Substitutions in an antibody Fv directed at NrdH-redoxin

A tryptophan, the only one in the target sequence, sits between two cysteines near the start of a helix in this NrdH-redoxin from Thermoplasmata. The binder is an antibody Fv with heavy (HC) and light (LC) chains. All structures and all shifts in binding described here come from computation, not experiment.

Target sequence: MLRTDEVLSAKPLGEDGFSTGSSKVVIYTSEGCPWCARTKQYLKSKGVSFKEINVSKNPAAIQDMIRVSGQTGTPVTVIKGQAVVGFDTARLDALLG

Starting design: VH: EVQLVESGGGLIQPGGSLRLSCVVSGFTVSSYYMSWIRQAPGKGLEWVSVIARLGYTFYADSVKGRFTISRDSSQNTLYLQMNSLRAEDTAVYYCARFEDYFDAWGQGTLVTVSS VL: DIQMTQSPSPLSASVGDRVTITCQASQDILKFLNWYQQKPGKAPKLLIHDATKLQAGVPSRFSGSGSGTDFTFTISSLQPEDIATYYCQQDHSERATFGGGTKVEIK

This is the structural model for those sequences.
Amino acid sequence: MLRTDEVLSAKPLGEDGFSTGSSKVVIYTSEGCPWCARTKQYLKSKGVSFKEINVSKNPAAIQDMIRVSGQTGTPVTVIKGQAVVGFDTARLDALLG
Amino acid sequence: EVQLVESGGGLIQPGGSLRLSCVVSGFTVSSYYMSWIRQAPGKGLEWVSVIARLGYTFYADSVKGRFTISRDSSQNTLYLQMNSLRAEDTAVYYCARFEDYFDAWGQGTLVTVSS
Amino acid sequence: DIQMTQSPSPLSASVGDRVTITCQASQDILKFLNWYQQKPGKAPKLLIHDATKLQAGVPSRFSGSGSGTDFTFTISSLQPEDIATYYCQQDHSERATFGGGTKVEIK
Repeated sequence: MLRTDEVLSAKPLGEDGFSTGSSKVVIYTSEGCPWCARTKQYLKSKGVSFKEINVSKNPAAIQDMIRVSGQTGTPVTVIKGQAVVGFDTARLDALLG
Repeated sequence: EVQLVESGGGLIQPGGSLRLSCVVSGFTVSSYYMSWIRQAPGKGLEWVSVIARLGYTFYADSVKGRFTISRDSSQNTLYLQMNSLRAEDTAVYYCARFEDYFDAWGQGTLVTVSS
Repeated sequence: DIQMTQSPSPLSASVGDRVTITCQASQDILKFLNWYQQKPGKAPKLLIHDATKLQAGVPSRFSGSGSGTDFTFTISSLQPEDIATYYCQQDHSERATFGGGTKVEIK
């Protein structure tokens, strides 16, 4: 029995979920956050895979977000262990290489 | 119908305090990013502060430490507490709703800081 | 903060003229730029969002163009009711900043 949300889309070459690079990108978001939406769109436009943690739906993640960023606002994008606060394409580009 | 109505402006001496109110209707104040934007007489628009849906806040450097944005969902009201007022704070203060742009504005309330 | 430099200011033109206002951002803001009209004693009114998208109910003589750091606002044929001050505003950042404004007058 395949669970559709756990069944990876079929594993064609290039879509295996393994080819997205060695560094994980995490973005902390909140509900109704325009700059979160823009950051996700920007990352997608650059071909960057990311894990989204919506702190409105998972309030426990707020403490992790504060620990990595030193503040309470969203979005927070973590790339190579460094936090980018807000929609900051210059900083995102610098860290994505 | 979306409406925003500011109040609480007036004449105050430097160093004084005022609290501005913005009563909103047609939406819930906590469901949107809400901002204060001011305009000194004869000058351009200046963003002052924003409160996010989640409740975190940002301030312009010129007001940080002196002004506090807050809201009360039970009264559907946005507030700006202004302390240690200076002559350069003299302006019409607008509250505005942000949804990808400032799509709704109040009429403004005038704050005059003068000795 | 992202600084917005707006020109010209002021601007005098005749009814029927094509009016052009420019706005330059201190950094790349993609297309996250809006244009507002403000008449004396009134709150600003949104005309154009995302650099080029006309707000509903706004006359088609208004248009916007540009991306990155350089943006242009145009009134194709100036009308008497277009006497106002026009502001650009970036929302690339939550710390929204405005241009200095361009007062448009009929000569």

Numbering is sequential along each chain, and residues without an HC or LC label belong to the target. In the starting model, the tryptophan, W35, is surrounded by HC Y33, HC F98 and the CDR-L3 loop. Nearby R38 forms salt bridges with HC D100 and LC D91. CDR-H2 meets the target loops at E31–G32 and T72–T74, while LC L30, LC F32 and LC H92 rest against F87. Each round modifies the best design so far and is compared with it.

Round 1 makes the CDR-L1 substitution LC L30I, which is predicted to be tolerated, with no clear gain or loss. Leucine lies against Y42 and F87, whereas isoleucine reaches only F87. The two side chains are equally large and similarly hydrophobic, and the Y42 contact appears to contribute little. Leucine is retained.

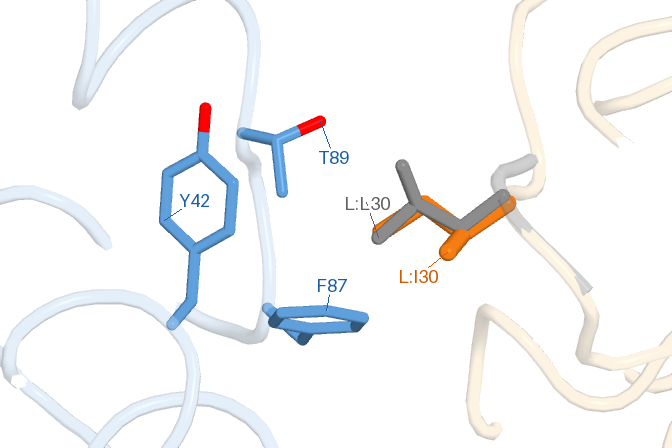
LC L30I near target Y42, F87 and T89, with the old side chain in gray, the new one in orange and target residues in blue. Each close-up shows one of several predicted models, with close polar atoms joined by dashes; the text goes by what most predictions agree on, which may be fewer bonds.

In round 2, HC Y56T in CDR-H2 leaves predicted binding essentially unchanged. Tyrosine covers T72, G73 and T74 and hydrogen-bonds to T74, including its backbone. The smaller threonine stays against G73 and hydrogen-bonds instead to T72 and the backbone of T72 and G73. One set of polar contacts seems to compensate for the other, and the starting design stays in place.

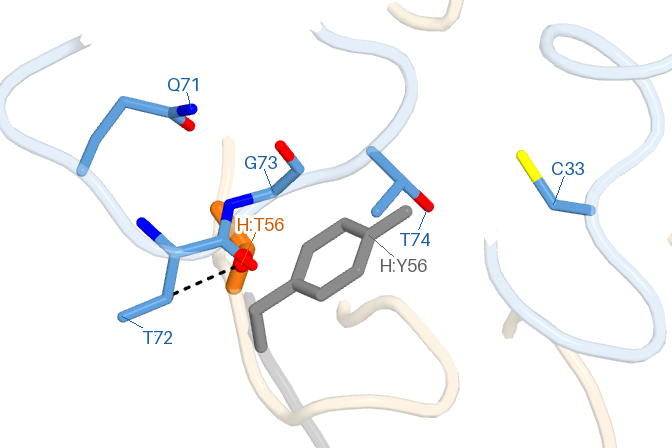
HC Y56T beside target T72, G73 and T74.

Round 3 introduces HC F98I in CDR-H3, and predicted binding is much weaker. Phenylalanine lies against P34 and W35, but the isoleucine variant cannot be placed on the target reliably. A flat ring suits both proline and tryptophan, and a shorter, branched side chain probably cannot cover the same surface. The substitution is dropped.

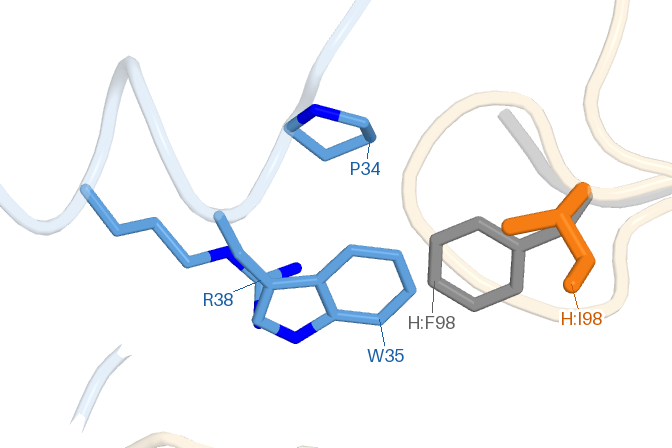
HC F98I laid onto the earlier design's pose, with target P34, W35 and R38.

LC S93Y, tested in round 4, is far inferior by the score. This CDR-L3 serine only grazes W35, and with tyrosine there is no dependable model of the complex. Because its neighbors in the loop engage W35 closely, a bulky ring may crowd them or distort the loop. Serine stays.

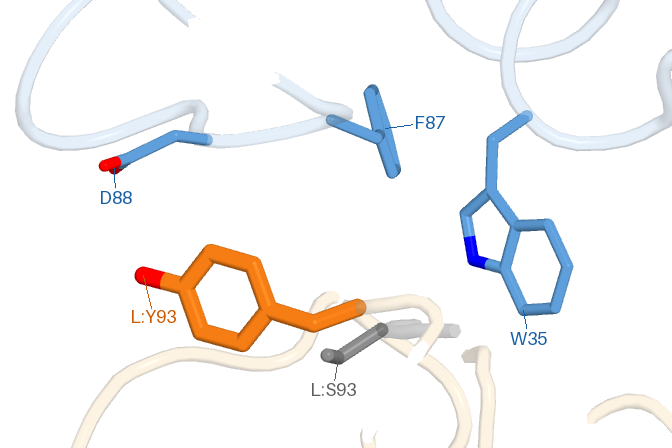
LC S93Y near target W35, F87 and D88.

Round 5 changes the next residue with LC E94I, which is predicted to be highly advantageous. Glutamate and isoleucine both rest against W35, so the partner is the same and the chemistry differs. The likely benefit is that a nonpolar side chain now meets the indole ring, in place of a carboxylate that is costly to shield from water and has no salt bridge to the target. This variant becomes the best design so far.

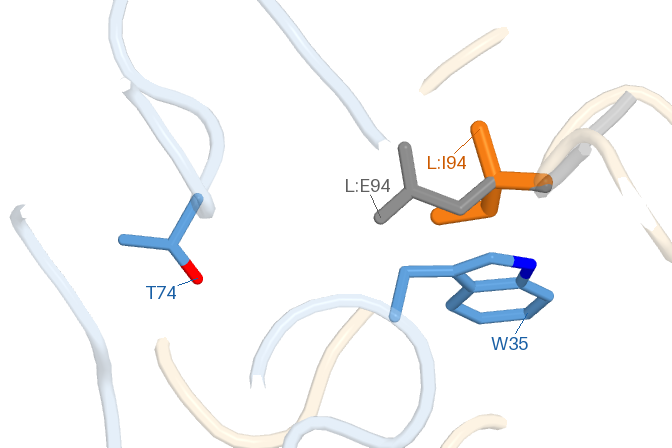
LC E94I beside target W35 and T74.

Round 6 combines HC Y33R + LC D91R, and the pair is predicted to be severely damaging. Before the change, HC Y33 in CDR-H1 covers C33, P34 and W35, while LC D91 pairs with R38 and makes backbone hydrogen bonds to W35 and R38. Afterward, no binding arrangement is credible. Placing a charge on a nonpolar patch and setting arginine opposite arginine are both plausible causes, but their effects cannot be separated. Neither substitution is kept.

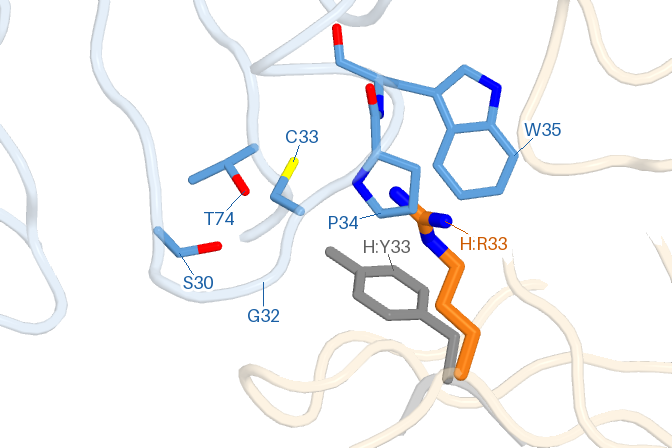
HC Y33R laid onto the earlier design's pose, with target C33, P34 and W35 among the residues drawn.

With LC S93T in round 7, predicted binding is weaker. Serine skims W35, and threonine makes similarly marginal contact with W35 and F87, so the contacts do not explain the loss. Taken with the tyrosine result, it suggests that this part of CDR-L3 accommodates extra bulk poorly, even a single methyl group. Serine is again retained.

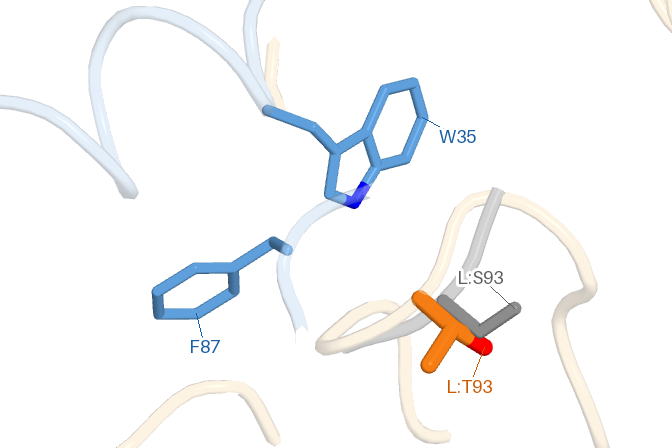
LC S93T near target W35 and F87.

Round 8 tests HC R53F + LC L30F, which proves far inferior by the score. In the parent, HC R53 of CDR-H2 lies along E31 and G32, and LC L30 touches F87. The variant has no well-defined position on the target. Either new ring could be too bulky or rigid for its location, and the pair is discarded without showing which is responsible.

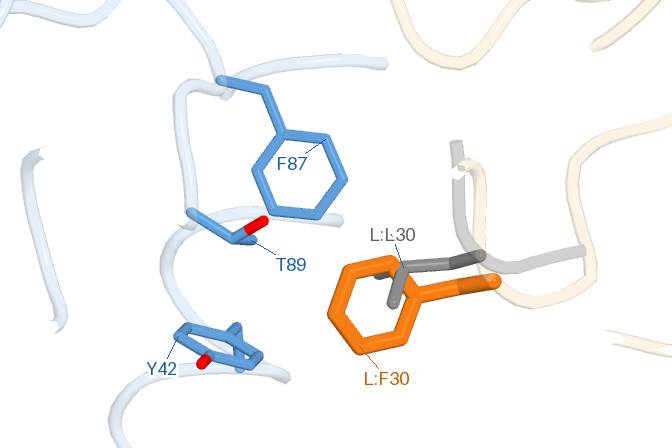
LC L30F near target Y42, F87 and T89.

In round 9, the CDR-L1 substitution LC F32W is predicted to be damaging. Phenylalanine spans R38 and F87, whereas tryptophan keeps R38 and loses F87. The larger ring apparently cannot sit against both the arginine and the aromatic partner, so phenylalanine remains.

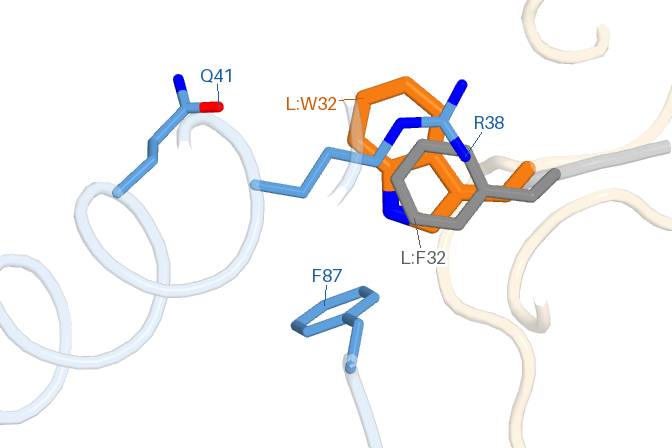
LC F32W with target R38, Q41 and F87.

Round 10 makes HC R53Y alone, and predicted binding is much weaker. Tyrosine still touches E31 but gives up the contact that arginine makes with G32. A flexible, positive side chain may suit this acidic loop better than a ring, although no salt bridge to E31 is modelled. The result also makes HC R53F a plausible contributor to the loss in round 8. Arginine is kept.

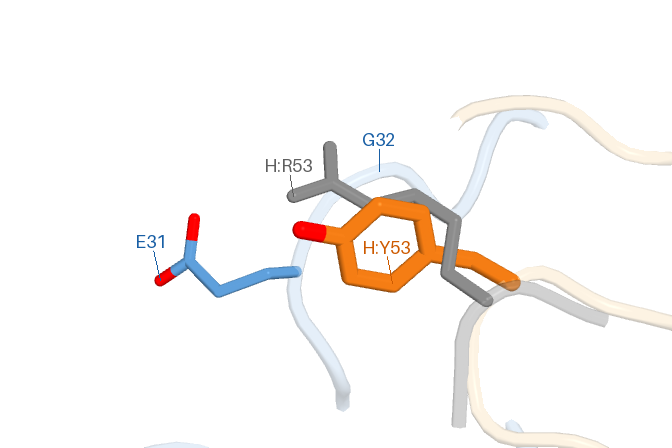
HC R53Y beside target E31 and G32.

The round 11 pair, HC L54Y + HC F98A, is predicted to be severely damaging. HC L54 in CDR-H2 has only glancing contact with S30, V55 and S56, while HC F98 covers P34 and W35. The variant yields no trustworthy complex. Removing the phenylalanine ring could be enough, given round 3, but the effect of the added tyrosine is unknown. Both substitutions are rejected.

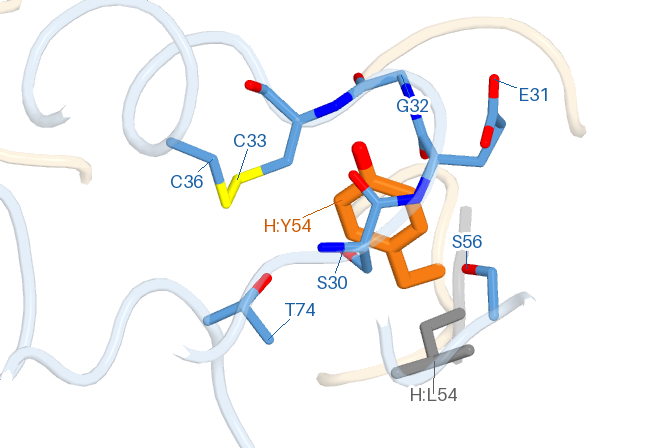
HC L54Y laid onto the earlier design's pose, with target S30, E31, G32 and S56 among the residues drawn.

Round 12 brings together HC Y56F + HC E99N, and predicted binding is stronger. Without the hydroxyl, the ring at HC 56 loses its hydrogen bonds to T74, stays on T72 and G73, and now reaches V55 and I62. HC L54 also settles against V55, creating a small hydrophobic cluster. HC 99, in CDR-H3, has no persistent target contact as either glutamate or asparagine. The new packing is an attractive explanation, but removing a charge could act indirectly, and neither substitution is tested alone. Both are carried into the best design so far.

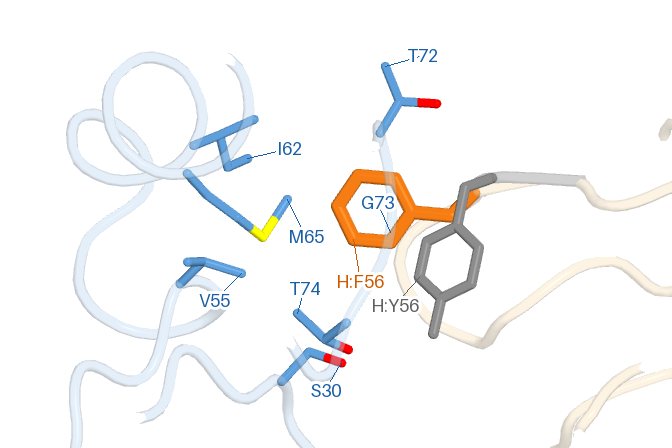
HC Y56F with target V55, I62, T72, G73 and T74.

HC F98W in round 13 is far inferior by the score. Tryptophan contacts P34 and W35 just as phenylalanine does, but elsewhere HC L54 loses V55, and HC F56 loses V55 and I62. The larger ring may shift the Fv enough to pull CDR-H2 off that hydrophobic patch. The substitution is not adopted.

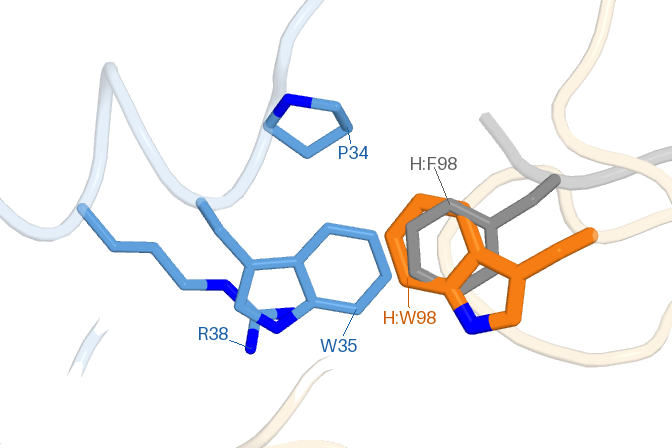
HC F98W against target P34, W35 and R38.

Round 14 pairs HC F98W + LC S93T, and predicted binding is again much weaker. The parent has HC F98 on P34 and W35 and LC S93 at the edge of W35, while the variant's placement is too uncertain to assign contacts. Each substitution is unfavorable separately, and there is no sign that one compensates for the other. Both are set aside.

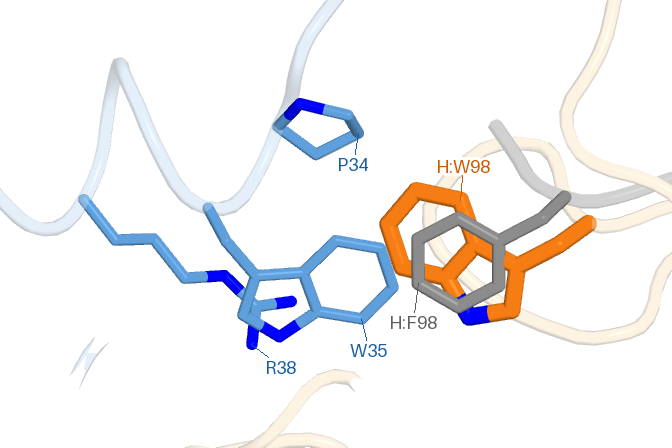
HC F98W, from the paired substitution, near target P34, W35 and R38.

In round 15, LC H92K in CDR-L3 is superior by the score. Lysine preserves the backbone hydrogen bond to W35 and the packing against F87 seen with histidine. It also hydrogen-bonds to the F87 backbone and reaches T89, which it both touches and hydrogen-bonds. Its long hydrocarbon stem and terminal amine probably suit a surface where an aromatic ring adjoins polar acceptors. The variant becomes the best design so far.

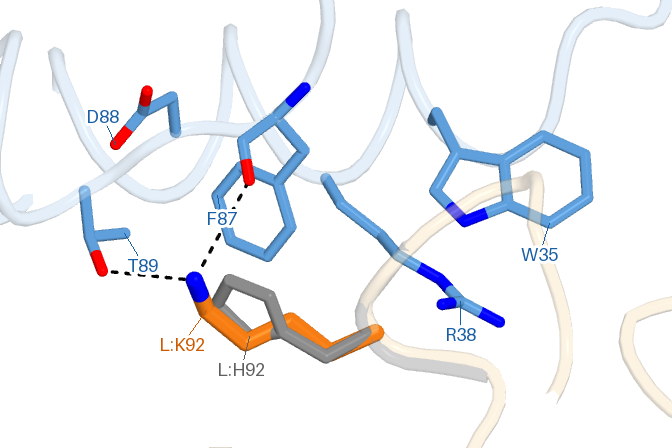
LC H92K with target W35, R38, F87, D88 and T89.

Round 16 tries HC F98M, which is predicted to be damaging. Methionine keeps W35 but loses P34, and nearby HC D100 loses its salt bridge and backbone hydrogen bond to R38. Along with the other variants here, this suggests that the size and flat shape of phenylalanine help position the surrounding interface. Phenylalanine is retained.

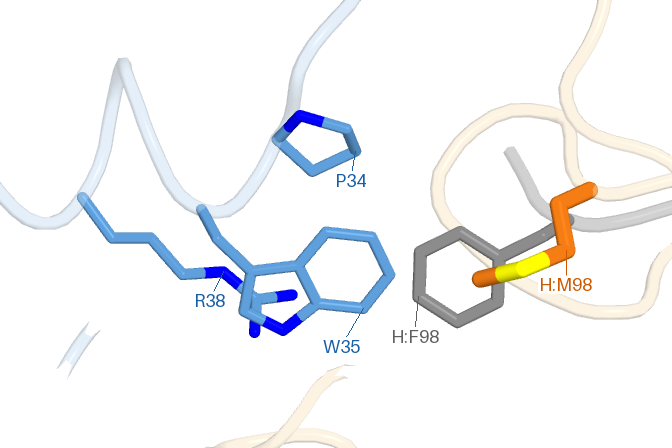
HC F98M near target P34, W35 and R38.

The best design overall is that of round 15, carrying HC Y56F + HC E99N + LC H92K + LC E94I. Its predicted binding is much stronger than that of the starting design, and its interface is modelled with confidence.

Final design: VH: EVQLVESGGGLIQPGGSLRLSCVVSGFTVSSYYMSWIRQAPGKGLEWVSVIARLGFTFYADSVKGRFTISRDSSQNTLYLQMNSLRAEDTAVYYCARFNDYFDAWGQGTLVTVSS VL: DIQMTQSPSPLSASVGDRVTITCQASQDILKFLNWYQQKPGKAPKLLIHDATKLQAGVPSRFSGSGSGTDFTFTISSLQPEDIATYYCQQDKSIRATFGGGTKVEIK

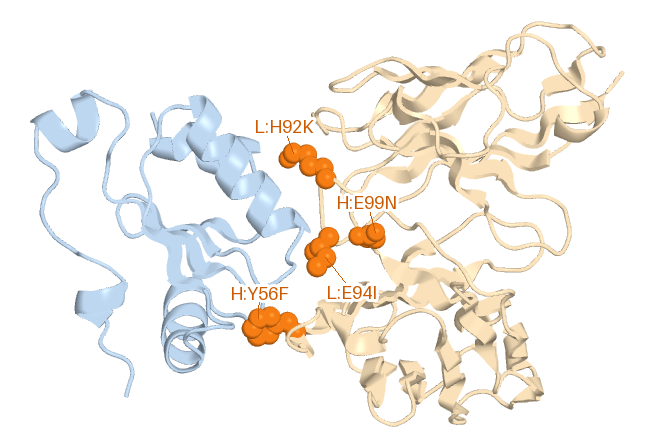
The final complex, with the target in pale blue, the binder in pale orange and side chains that differ from the start as orange spheres.

The predictions favor a binder that encloses P34 and W35 in closely fitted hydrophobic side chains: tyrosine at HC 33, phenylalanine at HC 98 and isoleucine rather than glutamate at LC 94. R38 is met by aspartates at HC 100 and LC 91, although neither is tested alone. Around F87, the favored residues are phenylalanine at LC 32, leucine or isoleucine at LC 30, and lysine at LC 92, whose reach extends to T89. On the CDR-H2 side, arginine is preferred at HC 53 beside the E31–G32 loop. HC L54 and HC F56 cover the V55 and I62 patch, with the benefit of HC F56 seen only alongside HC N99.

The predictions argue against replacing HC F98 with either smaller or larger hydrophobic residues, enlarging LC S93 or LC F32, putting a ring at HC 53, or introducing arginines together at HC 33 and LC 91. Across this site, they favor matched shape and chemistry over added bulk.